The target was a MoaD/ThiS family protein from a Bacillota bacterium.

Target sequence: MRVRFFFFLKEAAGTDEVLIPAGSAPCLRALVQVLQDRFGERLARQIVTEDGEIRRDINILVNGRNVQFLEGADTKLDDDDTISFLSPVAGG

Starting minibinder: ENVAAMSRAEKRAYTPKLLRQIASSFPDFDEVISQVRRNGPSAESPQTLRDIRDMFLKQLAEIFRRLGQVLN

Predicted starting complex, target first:
């Protein structure tokens, strides 16, 4: 699957795109864990709260559909999906 | 970060990064809007487009706020 980082998230990830191996992330929650493991806490703090929940002030699109209109963190992902992360400027 | 506390040399190093963020914000916005529109019209699309617009404007406002601090 293809993961895209937009706006300030590019700096946190050090890239604007990453390809995630097939079968690595069956849902958004699993994808967020893979991203935390790969890119570290600097990126993770832009995506999840201290409790590990996906932040409510970001936008995450699956093939252009906002997950708030899907199943949120439980949204199922396919290996050919494009997932886009957009974060507002958080704390400077 | 607290740009106002930066030294003159630190501000010089930070300025090109801010300019790149400005330059990239517009193609980023265009790409995300295109992703939403590729799905065609839906009941949710207007809200998603407004949320993306609001985030884009917040990012630009913050970049220009930081740039103002760099120029002081």

Every structure and binding effect here was predicted by computation, and none was measured.

## Variant 1: I63L

We begin in the binder's second helix with I63L, where Ile63 rested against the target's Phe8. From what the model said, the substitution likely had no effect on binding. Leucine reached the same ring, suggesting that either aliphatic shape would serve. The starting design remained the current lead.

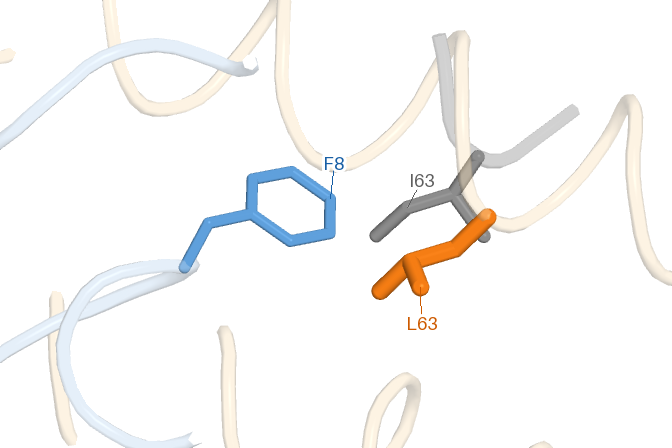
I63L beside target Phe8, with the old side chain in gray, the new one in orange and target residues in blue. The close-ups each come from a single predicted structure, whose polar contacts are dashed; the text goes by what most predictions agree on, which may be fewer bonds.

## Variant 2: V36Y

In the first helix, V36Y replaced a valine that grazed target Leu61 and Gly64. Introduced into the binder, it severely compromised predicted affinity. Tyr36 only brushed target Asn59 and Asn66, while binder Glu44 lost its salt bridge to target Arg65 and binder Met55 left target Ile58. The ring probably needed more room than the site offered.

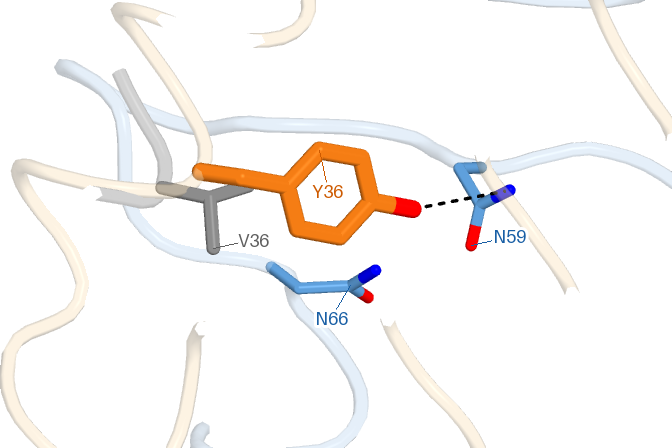
V36Y with target Asn59 and Asn66, the old binder overlaid on the new pose.

## Variant 3: F29Y+T48Q+I52W

Now consider F29Y+T48Q+I52W. Phe29 lightly touched target Phe7, Thr48 skimmed target Leu61, Asn66 and Phe69, and Ile52 sat against target Leu86. Relative to the current lead, predicted affinity was sharply lowered. The binder could not be placed reliably, so the new contacts were unknown. Each side chain had grown, making crowding plausible, but none could be singled out.

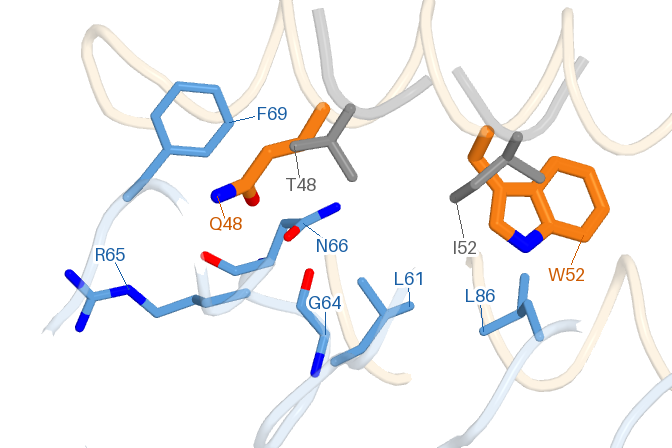
T48Q+I52W among target Leu61, Gly64, Arg65, Asn66, Phe69 and Leu86.

## Variant 4: R66V

R66V removed a second-helix arginine that just reached target Phe8. By the model's estimate, it was likely a setback. Val66 made no lasting contact with the target. So faint a lost contact explained little, though valine's poorer fit in helices may have contributed.

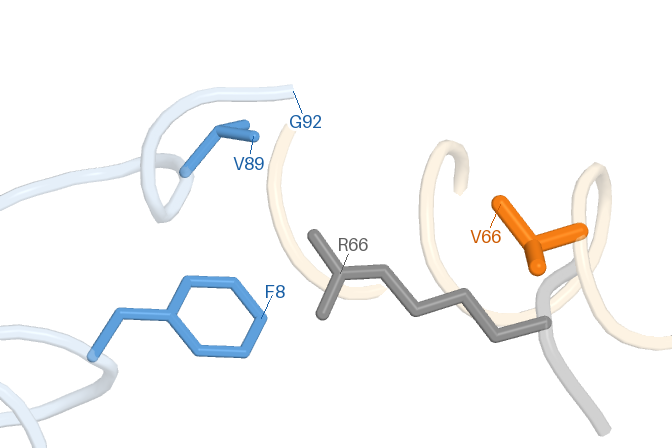
R66V with target Phe8, Val89 and Gly92.

## Variant 5: M55T

M55T changed a second-helix methionine that stretched across target Phe7, Ile58, Asn59, Leu86, Ser87 and Pro88. According to the model, it likely enhanced binding. Thr55 stayed against Phe7 and formed a hydrogen bond with Asn59. This partly polar spot seemed to suit a compact residue offering both a methyl and a hydroxyl. The variant became the current lead.

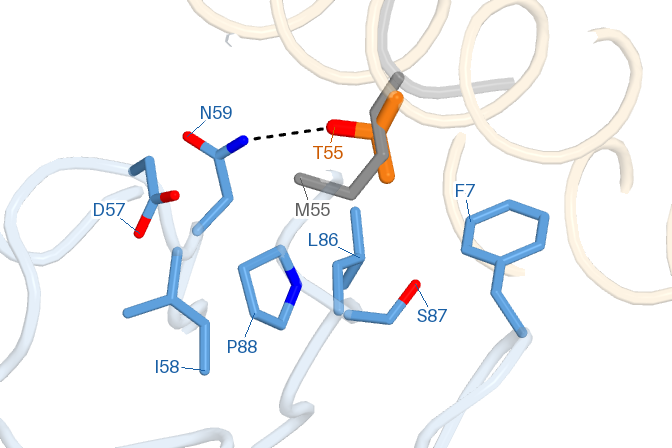
M55T among target Phe7, Asp57, Ile58, Asn59, Leu86, Ser87 and Pro88.

## Variant 6: E44P+Q47L+T55Y

E44P+Q47L+T55Y replaced that threonine along with Glu44, which paired with target Arg65, and Gln47, which like Glu44 leaned on target Phe69. Together, the substitutions left computed affinity badly compromised. No trustworthy binding pose emerged. Tyrosine may have overfilled the threonine's site, and proline could not supply the salt bridge, but their effects were not separated.

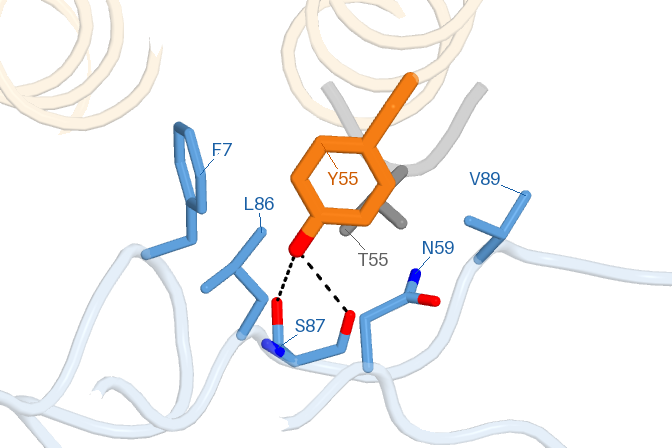
T55Y with target Phe7, Asn59, Leu86, Ser87 and Val89.

## Variant 7: Q21M+V32A+Q59V

Take Q21M+V32A+Q59V. Gln21 lay against target Phe8 and Glu11, and Val32 against target Phe6 and Leu86. Gln59 met target Phe7 and Phe8, hydrogen-bonding to the latter's backbone. Relative to the current lead, predicted affinity was raised, and all three substitutions were carried forward.

Met21 retained its partners, Ala32 kept only Phe6, and Val59 held both rings without the hydrogen bond. Binder Thr55 also gained target Pro88. More hydrophobic surroundings for Phe8, or a closer fit allowed by alanine, could have been responsible.

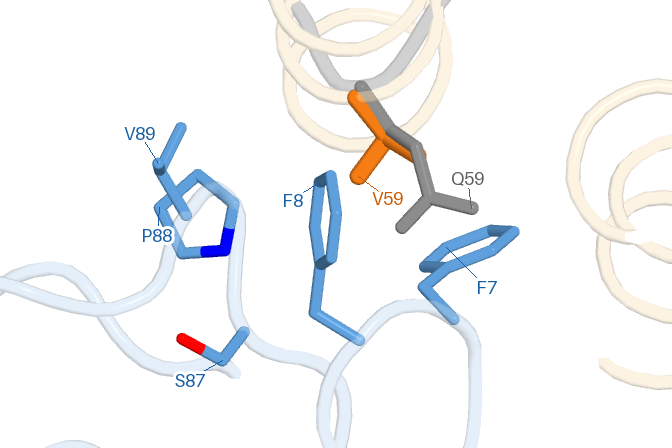
Q59V with target Phe7, Phe8, Ser87, Pro88 and Val89.

## Variant 8: E31A

E31A shortened a glutamate that formed a salt bridge with target Arg4 and touched target Phe6. The prediction was that this was likely a wash. Ala31 kept the Phe6 contact, so the salt bridge apparently added little, as is common for charge pairs exposed to water. The current lead kept Glu31.

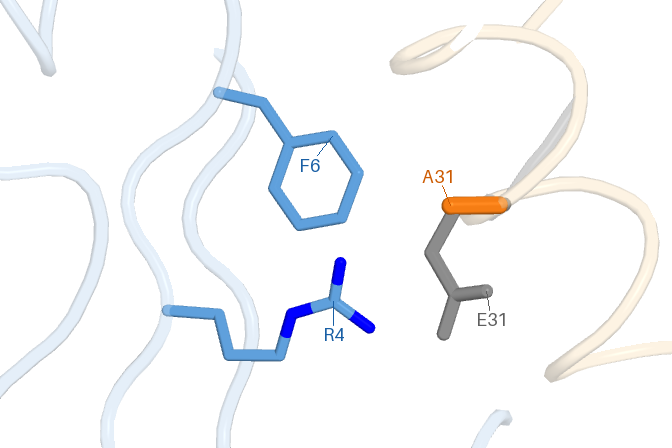
E31A beside target Arg4 and Phe6.

## Variant 9: P46D+I63L+V70A

In P46D+I63L+V70A, all on the second helix, only Ile63 had a regular target partner, Phe8. From what the model said, the combination likely enhanced binding, and it became the current lead.

Leu63 still met Phe8, while Asp46 and Ala70 made no consistent contact. Elsewhere, binder Ser24 gained a hydrogen bond to target Lys10, and binder Thr48 settled against target Asn66. Since I63L alone had been neutral in the starting design, an indirect effect of the other substitutions seemed plausible, though the contacts did not reveal how.

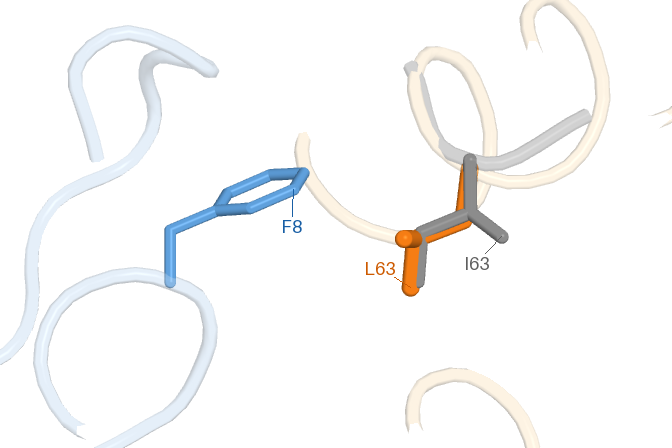
I63L next to target Phe8.

## Variant 10: D28P+E31D+R66K

Next came D28P+E31D+R66K. Asp28 nestled against target Phe6 and Phe7, hydrogen-bonded to the Phe7 backbone and paired with target Lys10. Glu31 engaged target Arg4 and Phe6, and Arg66 grazed target Phe8 and Ala90. With these substitutions in the binder, modelled affinity was heavily compromised.

Pro28 touched target Phe6 and Leu86 without any polar links, Asp31 scarcely reached target Gly64, and Lys66 behaved like the arginine. Other first-helix contacts with target Lys10 and Glu11 vanished. Proline, which disrupts helices, was the natural suspect, although it was never tested alone.

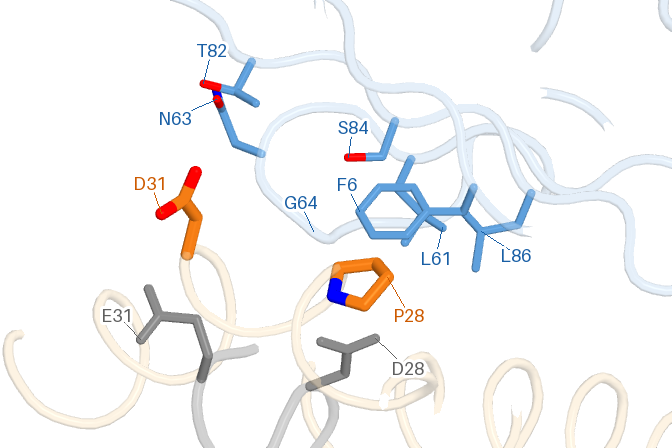
D28P+E31D with target Phe6, Leu61, Asn63, Gly64, Thr82, Ser84 and Leu86, the old binder overlaid on the new pose.

## Variant 11: K17E+I52E+F56M

Consider K17E+I52E+F56M. Lys17 formed a salt bridge with target Glu11, Ile52 covered target Leu86, and Phe56 met target Phe7. Predicted affinity fell far below that of the current lead. The model found no dependable arrangement for the complex. Repulsion from Glu11 and a charge pressed against hydrophobic Leu86 were both reasonable, unproven explanations.

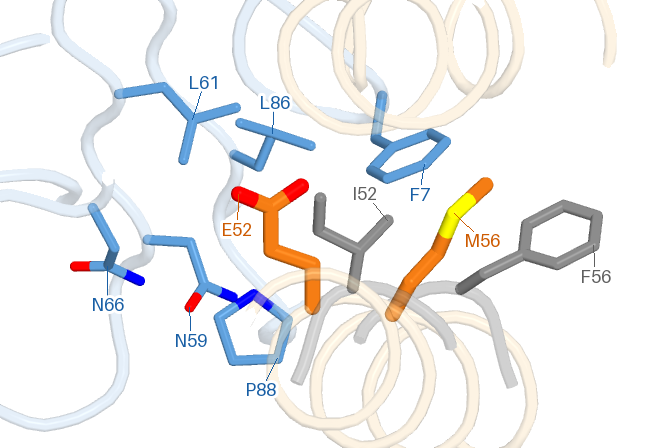
I52E+F56M overlaid on the earlier design's pose, with target Phe7, Asn59, Leu61, Asn66, Leu86 and Pro88.

## Variant 12: A32D

A32D put an aspartate where alanine had touched target Phe6. In the model, this was likely a major setback. Asp32 gained a salt bridge to target Arg4, a hydrogen bond to target Ser84 and contact with target Leu61. However, binder Met21, Ser24 and Asp28 lost their respective links to target Glu11, Lys10 and the Phe7 backbone. Accommodating the charge apparently cost more along the helix than it gained locally.

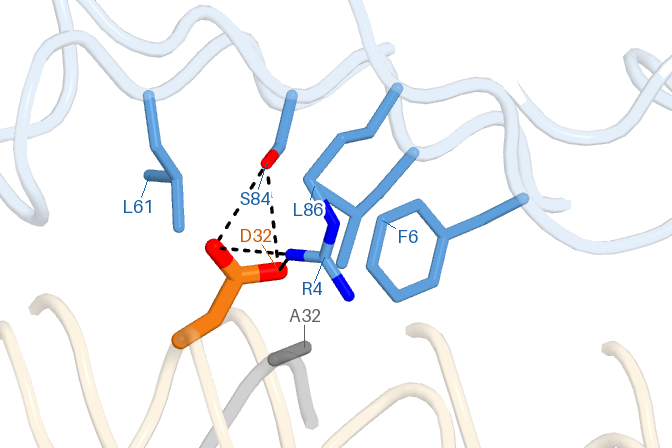
A32D among target Arg4, Phe6, Leu61, Ser84 and Leu86.

## Variant 13: A5F+S25A+I33T

Of the residues changed in A5F+S25A+I33T, only Ser25 steadily touched the target, at Phe7. The model indicated that binding was likely unaffected. Ala25 preserved that contact, suggesting the hydroxyl was dispensable, and binder Phe5 and Thr33 found no regular partners. The current lead stood.

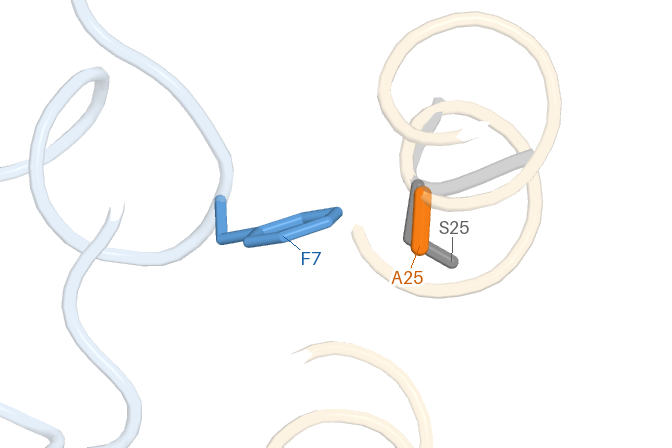
S25A beside target Phe7.

## Variant 14: V36L+E44S+V59I

Before V36L+E44S+V59I, Val36 skimmed target Leu61 and Gly64, Glu44 engaged target Arg65 and Phe69, and Val59 fitted against target Phe7, Phe8 and Pro88. Introduced together, the substitutions gave a greatly compromised predicted affinity.

Leu36 pressed on Leu61, Ser44 kept Phe69 without the salt bridge, and Ile59 traded Pro88 for target Val89. Some contacts appeared elsewhere, but binder Asp51 and Thr55 lost their hydrogen bonds to target Gln68 and Asn59. The larger side chains may have shifted the binder, with the missing charge a possible further cost.

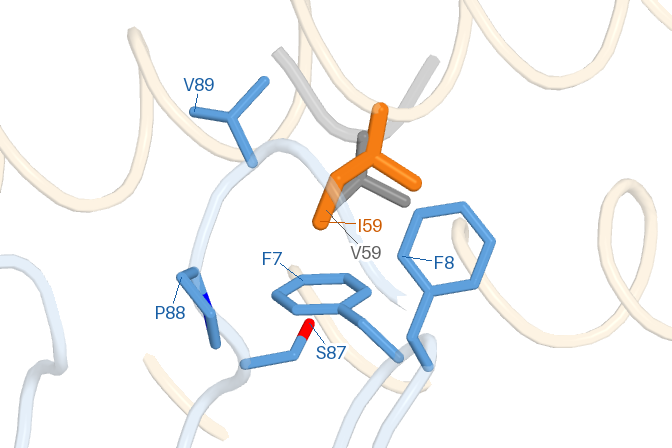
V59I with target Phe7, Phe8, Ser87, Pro88 and Val89.

## Variant 15: V36Q

Look now at V36Q, which changed only the valine near target Leu61 and Gly64. Relative to the current lead, computed affinity was lowered. Gln36 hydrogen-bonded to the Gly64 backbone, but binder Asn39 lost its bond to the backbone of target Asn63, and binder Ala32 and Thr48 lost packing. As with tyrosine and leucine, the position seemed short of space for anything larger than valine.

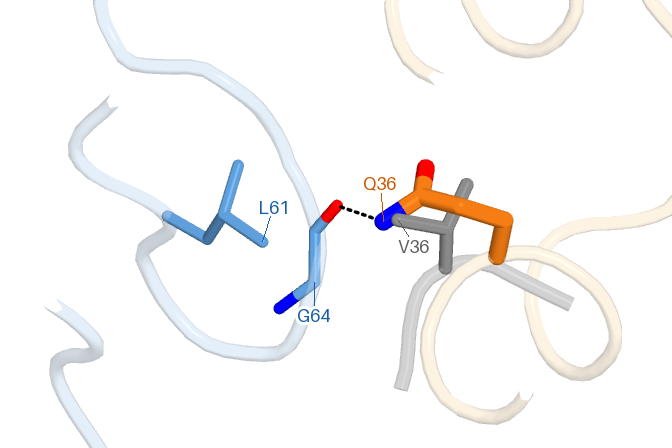
V36Q beside target Leu61 and Gly64.

## Variant 16: M21Y

M21Y replaced the methionine lying across target Phe8 and Glu11. It was predicted to be a likely setback. Tyr21 touched only Glu11, and binder Lys17 lost both its packing and its salt bridge with that residue. The rigid ring probably could not follow methionine's flexible path to Phe8.

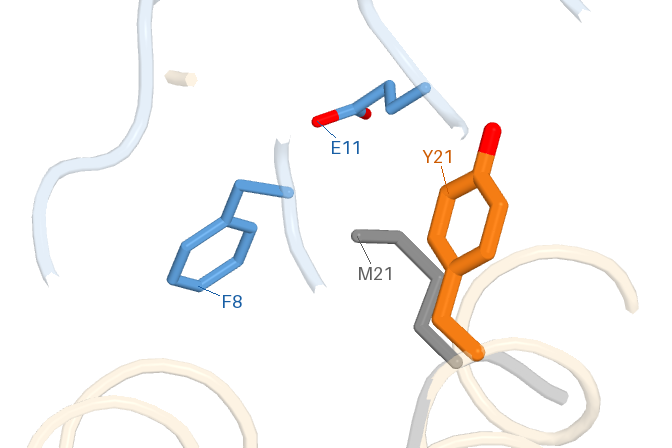
M21Y with target Phe8 and Glu11.

## Variant 17: M21Q+V59Q+E62F

M21Q+V59Q+E62F altered residues surrounding target Phe8. Met21 also touched target Glu11, Val59 target Phe7 and Pro88, and Glu62 target Ala90. From what the model said, the combination likely diminished binding a great deal.

Gln21 hydrogen-bonded to Glu11 and Gln59 to the Phe8 backbone, while Phe62 met target Phe8 and Val89. Binder positions 55, 58 and 59 all lost Pro88. The added hydrogen bonds apparently did not make up for the lost nonpolar packing.

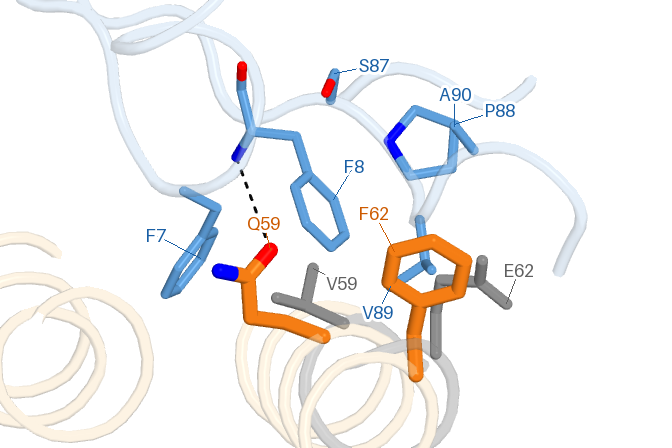
V59Q+E62F with target Phe7, Phe8, Ser87, Pro88, Val89 and Ala90.

## Variant 18: A9K+V59Q+E62F

A9K+V59Q+E62F again replaced Val59 and Glu62 beside target Phe8, this time with Ala9, which had no stable target contact. The resulting binder's expected affinity was compromised. Lys9 found no partner, Gln59 again bonded to the Phe8 backbone, and Phe62 touched Phe8, while binder positions 55 and 59 lost target Pro88. The drop was milder than in the preceding variant, suggesting that keeping Met21 helped, provided A9K itself did little.

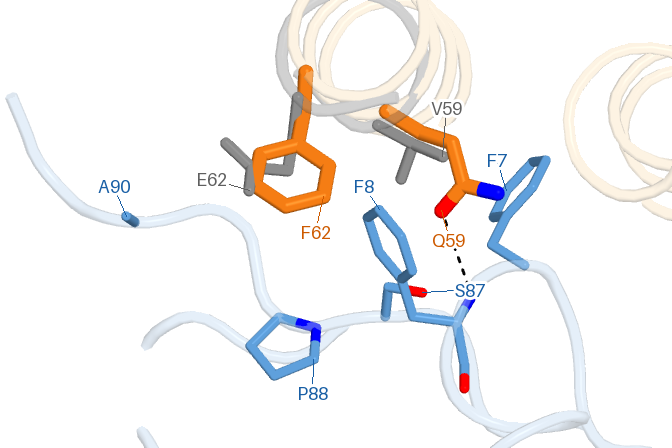
V59Q+E62F with target Phe7, Phe8, Ser87, Pro88 and Ala90.

## Variant 19: A32Q

Consider A32Q, at the alanine facing target Phe6. Against the current lead, predicted affinity was lowered. Gln32 reached target Phe6 and Leu86, but binder Ser24 and Asp28 lost their hydrogen bonds, just as with aspartate here. Size therefore seemed to matter even without a charge.

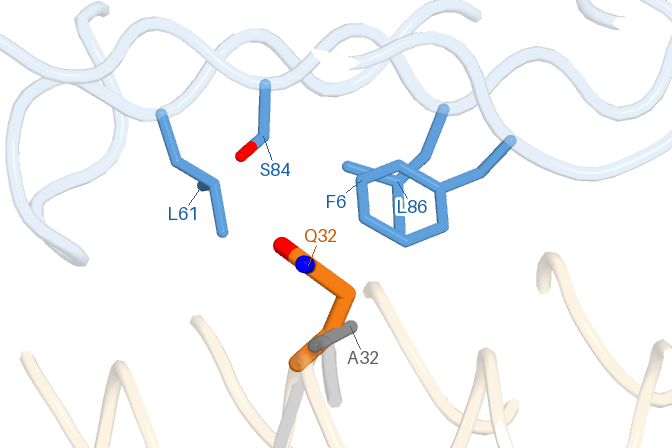
A32Q among target Phe6, Leu61, Ser84 and Leu86.

## What the target wanted

The best design overall was variant 9, carrying Q21M+V32A+P46D+M55T+Q59V+I63L+V70A relative to the start. It was predicted to bind far better than the starting design, with a confidently modelled interface.

Final sequence: ENVAAMSRAEKRAYTPKLLRMIASSFPDFDEAISQVRRNGPSAESDQTLRDIRDTFLKVLAELFRRLGQALN

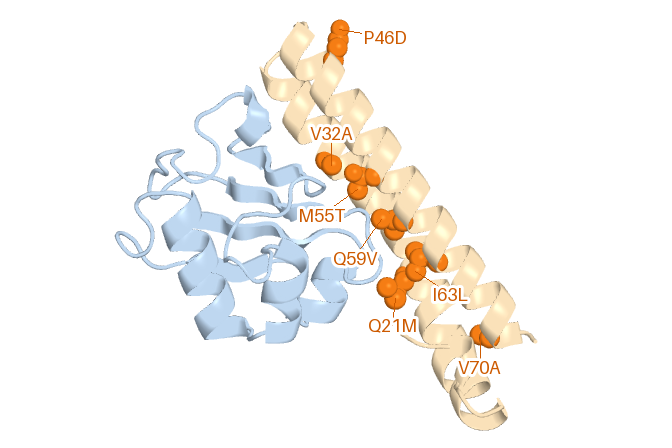
The whole final complex, with the target in pale blue, the binder in pale orange and side chains that differ from the start as orange spheres.

So what should you take away? The predictions favored close, largely nonpolar packing around the target's Phe6, Phe7, Phe8, Leu86 and Pro88. The binder supplied it through flexible Met21, small Ala32, compact Val59, hydrophobic Ile52 and Phe56, and either leucine or isoleucine at 63. Threonine at 55, touching target Phe7 while hydrogen-bonding to target Asn59, gave the only predicted gain traced to a single substitution.

Around that core, the favored design paired binder Asp28 with target Lys10 and the Phe7 backbone, binder Lys17 with target Glu11, and binder Glu44 with target Arg65. Those binder residues were changed only in combinations, so their individual worth remained uncertain. The charge on binder Glu31 appeared optional, whereas arginine was preferred over valine at 66.

The predictions argued against larger residues at binder positions 32 and 36 and against tyrosine at 21. Less directly, they disfavored proline at 28, bulk or charge at 52, tyrosine at 55 and glutamine at 59. Above all, they favored side chains that let both helices stay seated, since a new hydrogen bond or salt bridge often came with losses elsewhere.